Tuning a minibinder against a PadR-family domain

Target, a PadR transcription regulator N-terminal domain-containing protein from Spirochaetota: MGRLQSGGPLVSVALPAACQGGLMEDSEYTAEDLARAVDKWRGQSRKGFLELCILRCVQNNRRIYGFAIMEAMQRIGMDMSEGSLYPLLARLVKEKSLLAAWETPVEGHPRKYYTLSLFGLDFLDQIERLYLADHHVYVQLSAKGRNA

Starting binder, 94 residues: GRRVDLSAIDEEGFEELLAKRLEEEGVKNAEQFSRILLEILLASPDEVDDEDEVLAVLAEYASDFSDRFGIEDYDKLAAIVISVFRIKLEEAEQ

This is the structural model for those sequences.
Amino acid sequence: MGRLQSGGPLVSVALPAACQGGLMEDSEYTAEDLARAVDKWRGQSRKGFLELCILRCVQNNRRIYGFAIMEAMQRIGMDMSEGSLYPLLARLVKEKSLLAAWETPVEGHPRKYYTLSLFGLDFLDQIERLYLADHHVYVQLSAKGRNA
Amino acid sequence: GRRVDLSAIDEEGFEELLAKRLEEEGVKNAEQFSRILLEILLASPDEVDDEDEVLAVLAEYASDFSDRFGIEDYDKLAAIVISVFRIKLEEAEQ
């Protein structure tokens, strides 16, 4: 640890933040500061959630193509870009959570349809349970803070 | 297909050439399509083991875009996308 040297300066020890002084001063911030922090949080929290929602959407529809997934999500308030969706669908196929097949209808152009694989069904079941458990934790915390 | 490095592609050049080729063919919403296709390309991994995996994603979006905006000639749209991607990939590899 620290020791006092002969003729030298005192050796300091690192103190926990709570011991380094009085109360920390609250700081000013801009609306831009807040928006940036929220965007950062949303970017981190949304990755797994999007995956869960896409897998649930595919299961609910039995089979569905990319644009229909995007429309279904937007209809219920999940704003997502094509740049987020289409590469994610390709990754989920590569990870064997989704199966994909091109279909050419009698009239129209080919479409790539997605279904859940057997692995994807089990994966969805497990991650959905994790999400619901996490949601329950937050509800418990929120109810305690808001009780009158 | 072959392994490719997408990070070397001229992003602005890809978008501009694609939009130009689509406008020349009378494709409606060419600028919107080209911007979104670039976003899809940028969200893809930098290195891909098979260029056909990238082309498949781009072709999938081209099909969905055709449906959204009533573009009847999907084959023409997809051919333009494939051509521009390969031109820009080849340029990046020189």
């Amino acid at each position: 640890m620290g020791r006092l040297q002969s003729g030298g300066p005192l050796v300091s020890v690192a103190l926990p933040a709570a011991c380094q002084g009085g109360l920390m001063e609250d700081s000013e911030y801009t609306a831009e500061d807040l928006a940036r922090a929220v965007d950062k949080w949303r970017g981190q929290s949304r990755k797994g959630f999007l995956e869960l929602c896409i897998l649930r959407c595919v299961q609910n529809n039995r089979r569905i193509y990319g644009f229909a997934i995007m429309e279904a999500m937007q209809r219920i308030g999940m704003d997502m870009s094509e740049g987020s969706l289409y590469p994610l669908l390709a990754r989920l196929v590569k990870e064997k959570s989704l199966l994909a097949a091109w279909e050419t209808p009698v009239e129209g152009h080919p479409r790539k349809y997605y279904t859940l694989s057997l692995f994807g069904l089990d994966f969805l079941d497990q991650i959905e349970r994790l999400y619901l458990a996490d949601h329950h934790v937050y509800v418990q915390l929120s109810a305690k803070g808001r009780n009158a | 297909g072959r392994r490719v490095d997408l990070s070397a592609i001229d992003e602005e050049g890809f978008e501009e050439l694609l939009a130009k080729r689509l406008e020349e063919e009378g494709v409606k919403n060419a600028e919107q399509f080209s911007r979104i296709l670039l976003e899809i390309l940028l969200a893809s991994p930098d290195e891909v083991d098979d260029e056909d995996e990238v082309l498949a994603v781009l072709a999938e979006y081209a099909s969905d875009f055709s449906d959204r905006f009533g573009i009847e000639d999907y084959d023409k749209l997809a051919a333009i996308v494939i051509s521009v991607f390969r031109i820009k990939l080849e340029e990046a590899e020189q």

The site comprised target helix residues G66, F67, E82, G83, Y86, P87 and K94, strand residues W102, R111, K112 and Y114, and loop residues Y65, H109 and P110. All structures and effects here were computational predictions, untested by experiment. Each mutant was built from and compared with the template, the best binder up to that point.

I40L changed a residue in binder helix 2 that rested against target E82, Y86 and P87. With it, predicted recognition continued essentially unaltered, and the template stayed. Leucine touched the same three residues, suggesting that either aliphatic shape suited this patch.

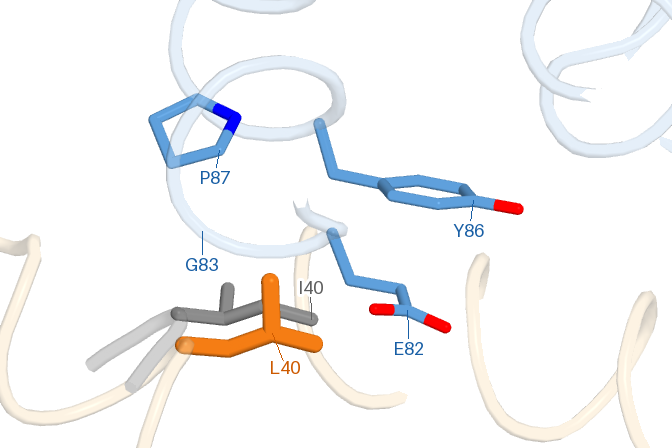
I40L near target E82, Y86 and P87, with the old side chain gray, the new one orange and target residues blue. In every panel, a dashed line is a polar contact in that particular model; some don't hold up in repeat predictions, and the text doesn't count them.

D49L replaced a binder loop aspartate that grazed target K94. The result was a decline in predicted binding. Leucine found no lasting partner, and removing a negative charge near the lysine may have cost some attraction.

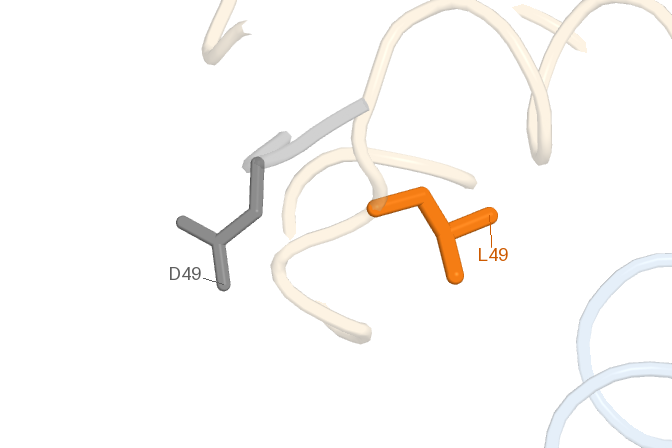
D49L, with no target residue near enough to draw.

I40E/E60N changed I40 together with binder E60, which lay in helix 3 against target Y86, W102 and K112 and hydrogen-bonded to Y114. According to the prediction, the binder became far worse at holding the target. No reliable pose emerged. Either an acid beside target E82 or a shorter, neutral residue at 60 could have been responsible.

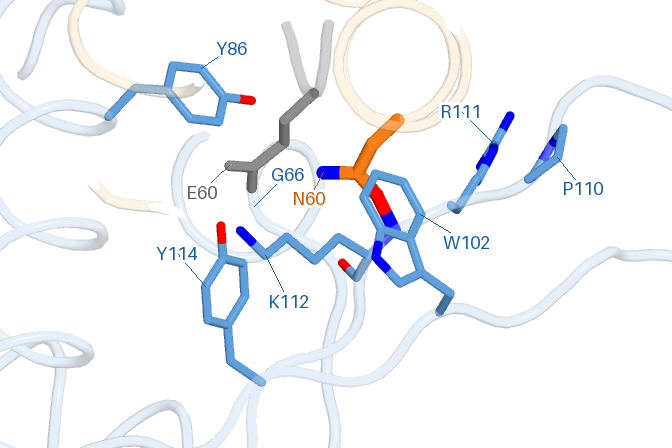
E60N near target Y86, W102, K112 and Y114.

E39R/I40Y altered I40 and its helix neighbor E39, which brushed target G83. Predicted recognition deteriorated sharply. Arginine made only glancing contacts, tyrosine lay against target M70 and Y86, and binder I36 and Y61 lost touch with target E82. The bulkier pair may have shifted the binder on the site.

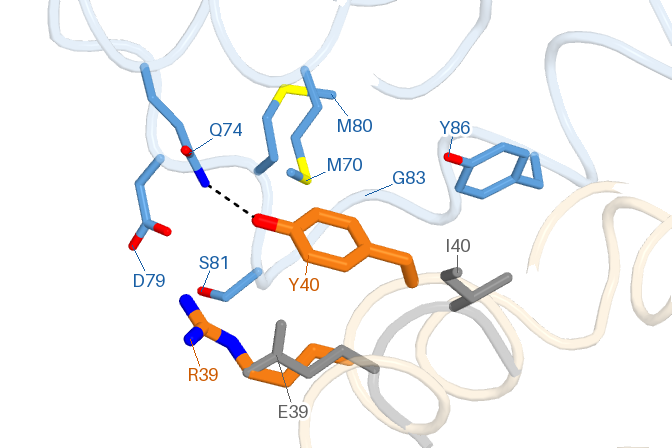
E39R/I40Y near target M70, S81, G83 and Y86.

E53S removed the helix 3 glutamate that formed a salt bridge with target K94. What followed was a steep decline in modelled binding. The binder could no longer be placed with confidence, suggesting that this charge pair, beyond the means of a short, neutral serine, helped anchor it.

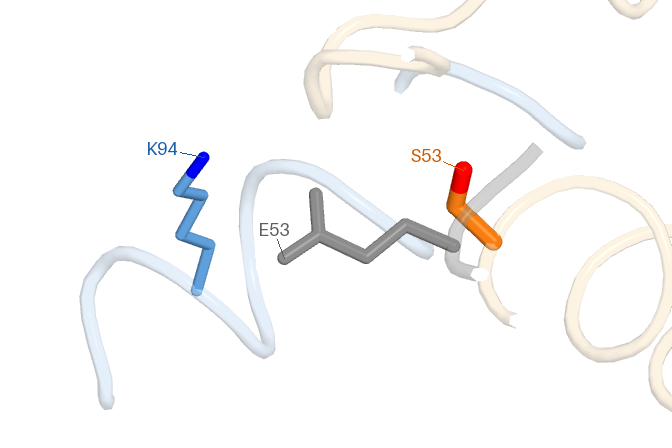
E53S near target K94.

Y61K/D64E changed two helix 3 residues. Y61 touched target E82 and Y86, while D64 touched Y65 and hydrogen-bonded to Y86 and the F67 backbone. The prediction made this mutant far worse at holding the target. With no dependable pose, the lost aromatic packing was only a possible explanation.

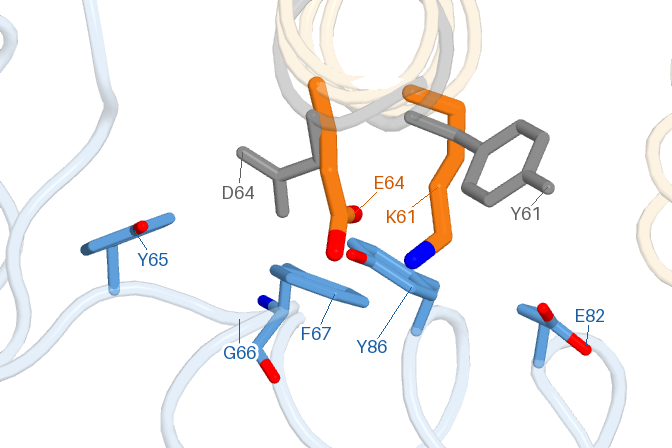
Y61K/D64E near target F67, E82 and Y86.

D64E alone lengthened that same aspartate by one carbon. Predicted recognition improved, and this mutant became the template. Glutamate kept both hydrogen bonds and added one to the target G66 backbone, probably through its longer reach. Binder S66 and I71 also gained contact with target H109. The result pointed to Y61K as the damaging half of the previous pair.

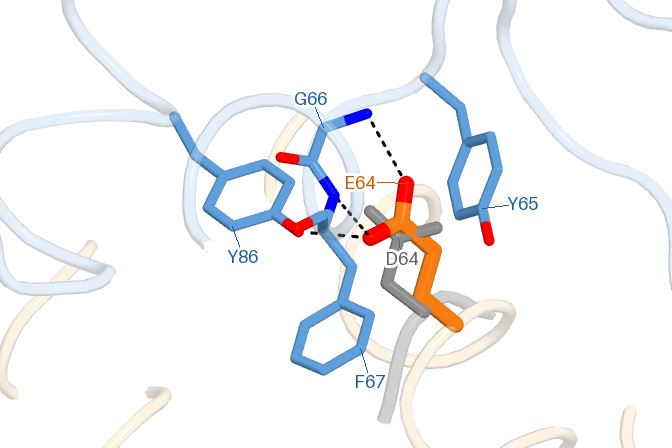
D64E near target Y65, G66, F67 and Y86.

E47Y/E60D changed a binder loop residue with no regular partner and shortened the glutamate bonded to target Y114. It brought a large decline in predicted binding. No pose was trustworthy. Lost reach at 60 was a plausible cause, though the tyrosine could not be cleared.

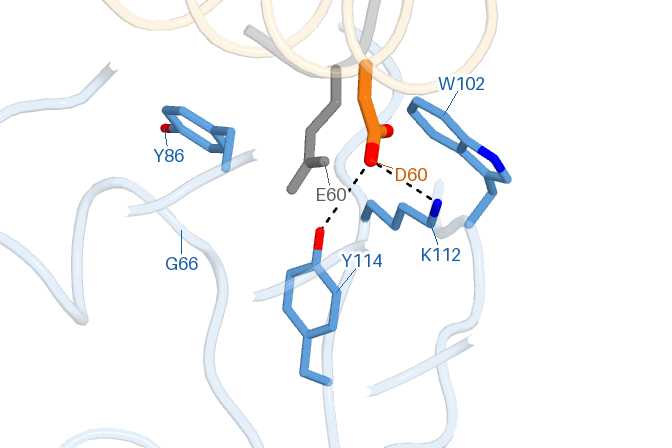
E60D near target Y86, W102, K112 and Y114.

D49T/E53N replaced both binder acids near target K94, one grazing it and one salt-bridged to it. In the model, the binder became much worse at holding the target. Its placement was uncertain, as with E53S, which fitted a need for negative charge opposite this lysine.

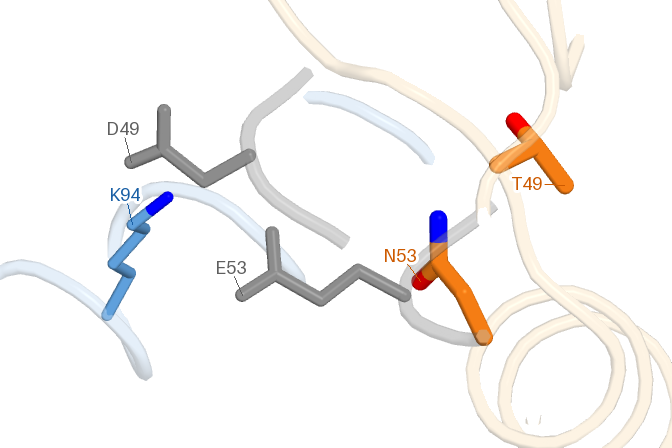
D49T/E53N near target K94.

E60S/E64M exchanged the binder glutamates that hydrogen-bonded to target Y114 and to G66, F67 and Y86, respectively. Predicted recognition deteriorated greatly. No credible pose remained. Serine is short and methionine accepts hydrogen bonds poorly, so both networks may have suffered.

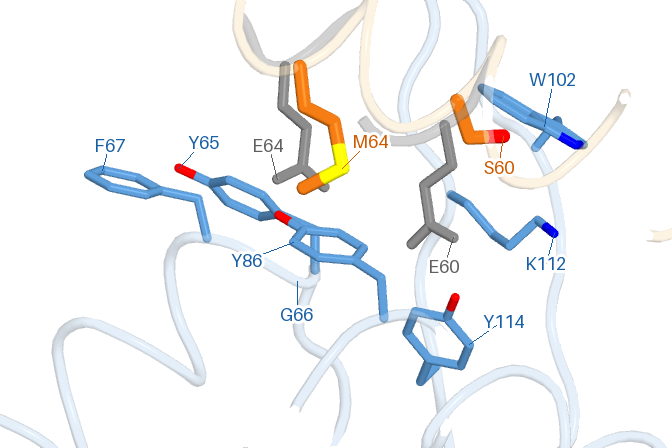
E60S/E64M near target G66, F67, Y86 and Y114.

E39D/A56D changed E39, which sat close to the like charge of target E82, and helix 3 residue A56, which just reached target W102. The pair gave an improvement in predicted binding and joined D64E in the template. D56 lay against W102, hydrogen-bonded to it and formed a salt bridge with target K112, while D39 only skimmed G83. New bonds and reduced repulsion could both have helped, since neither mutation was tried alone.

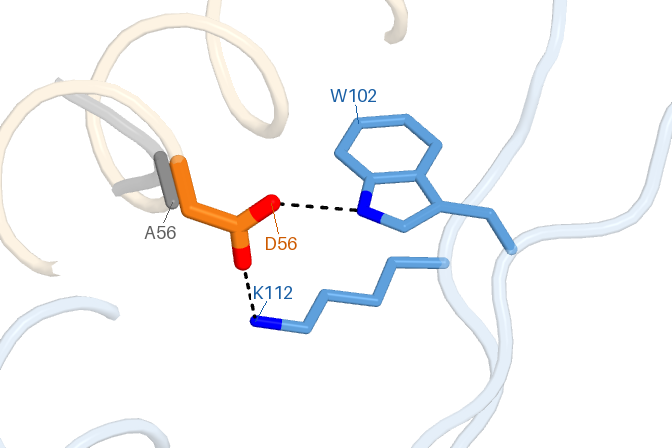
A56D near target W102 and K112.

S66L/R68I altered helix 3 residues that touched target H109 and F67, respectively. According to the prediction, the binder became worse at holding the target. Both replacements kept those partners, but binder S63 lost its hydrogen bond to the target P110 backbone, D67 left H109, and A43 left P87. Despite new contacts from binder E47, the fit seemed disturbed.

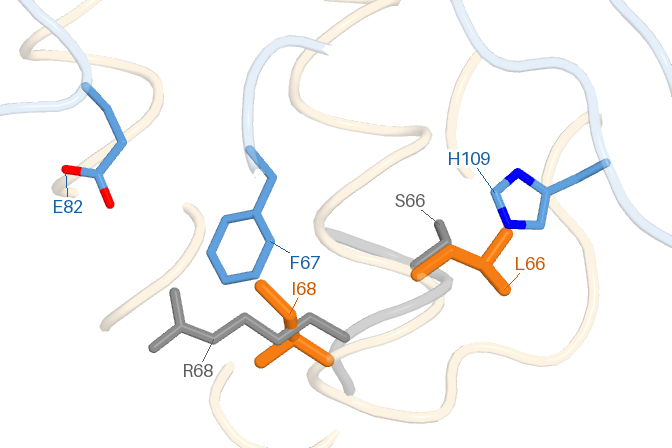
S66L/R68I near target F67, E82 and H109.

Y61F removed the hydroxyl from the binder ring lying against target E82 and Y86. Predicted recognition continued about the same, and the template was kept. Phenylalanine preserved both contacts and added target F67, so the ring apparently mattered more than its hydroxyl.

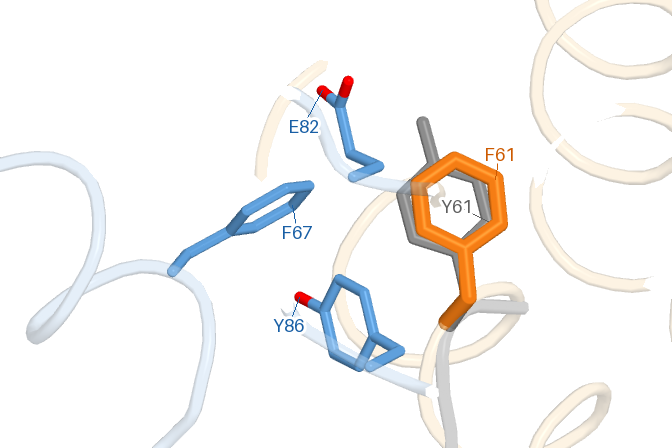
Y61F near target F67, E82 and Y86.

E47Y/E60D was then made on the template carrying E39D/A56D, where E47 still lacked a partner and E60 still bonded to target Y114. The outcome was a decline in modelled binding, milder than before. Y47 made no stable contact. D60 kept the hydrogen bond but no longer packed against Y114, and binder E64 lost target G66. The shorter acid may have pulled helix 3 out of position.

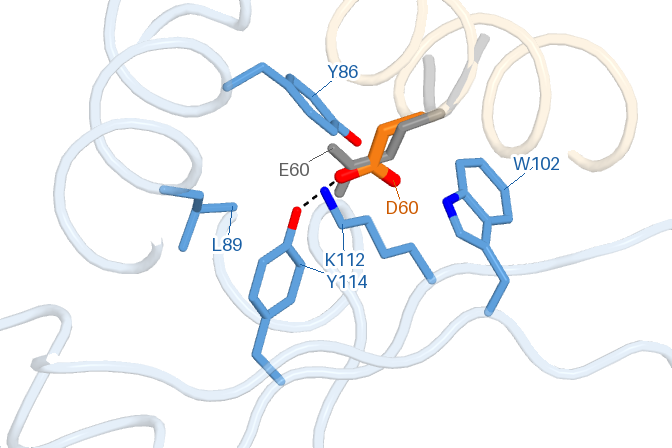
E60D near target Y86, W102, K112 and Y114.

D67N/Y74F changed binder D67, which touched target H109 and formed a salt bridge with R111, and helix 4 residue Y74, which rested on H109 and P110. The prediction left the binder worse at holding the target. F74 kept its contacts, while N67 traded the salt bridge for a hydrogen bond to the H109 backbone. The lost charge was a likely cause, although contacts also shifted elsewhere and neither mutation was isolated.

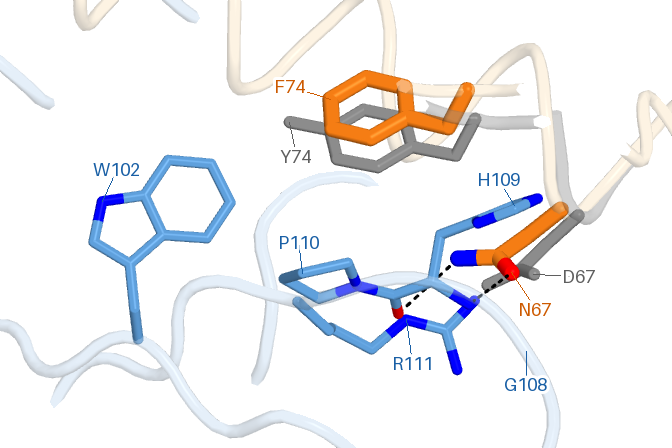
D67N/Y74F near target H109, P110 and R111.

E64D restored the original aspartate where glutamate bonded to target G66, F67 and Y86. Predicted recognition was roughly unaltered, so E64 stayed. Aspartate lost G66 but kept the other two bonds, while binder S63 gained a hydrogen bond to target H109 and R68 a salt bridge to E82. These may have compensated, and glutamate's earlier advantage seemed to depend on the template.

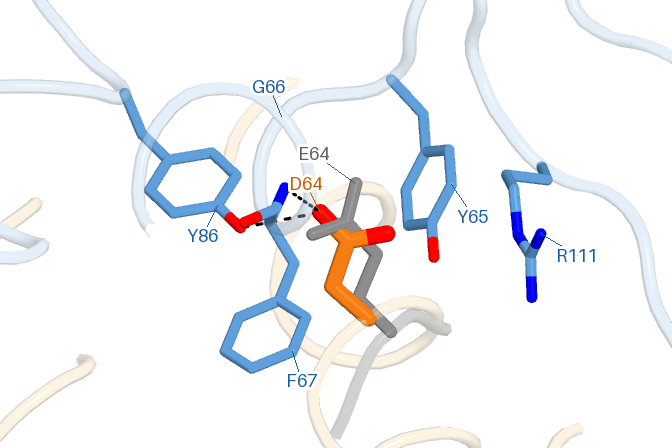
E64D near target G66, F67 and Y86.

S66L alone enlarged the binder serine beside target H109. It produced a decline in predicted binding. Leucine still touched H109, but binder D67 lost that contact and A43 lost target P87, perhaps because the added bulk nudged the binder. S66L could thus account for the earlier S66L/R68I result, leaving the effect of R68I unresolved.

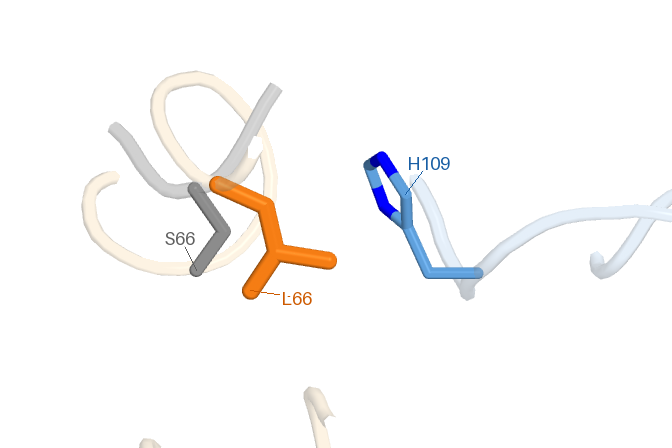
S66L near target H109.

The best design overall carried E39D/A56D/D64E. It had a confidently modelled interface and was predicted to bind better than the starting binder.

Its sequence: GRRVDLSAIDEEGFEELLAKRLEEEGVKNAEQFSRILLDILLASPDEVDDEDEVLDVLAEYASEFSDRFGIEDYDKLAAIVISVFRIKLEEAEQ

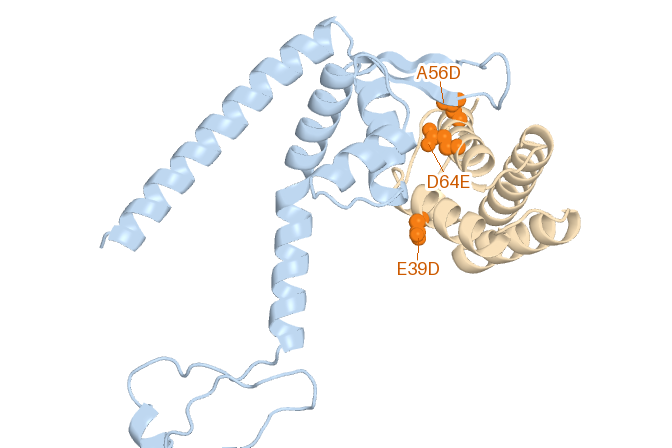
The final complex, with the target pale blue, the binder pale orange and side chains differing from the start as orange spheres.

The predictions favored a binder whose helix 3 presented a row of acids: E53 to target K94, supported by loop residue D49; D56 to W102 and K112; E60 to Y114; glutamate or aspartate at 64 to Y86 and the F67 backbone; and D67 to R111. The support for D56, E60 and D67 came only from paired mutations. Around target Y86, they favored isoleucine or leucine at binder position 40 and an aromatic ring at 61, and beside target H109, a small serine at 66. They disfavored neutralizing the acids near K94, leucine at 66 and lysine at 61, along with combinations that shortened E60 or put glutamate or tyrosine at 40.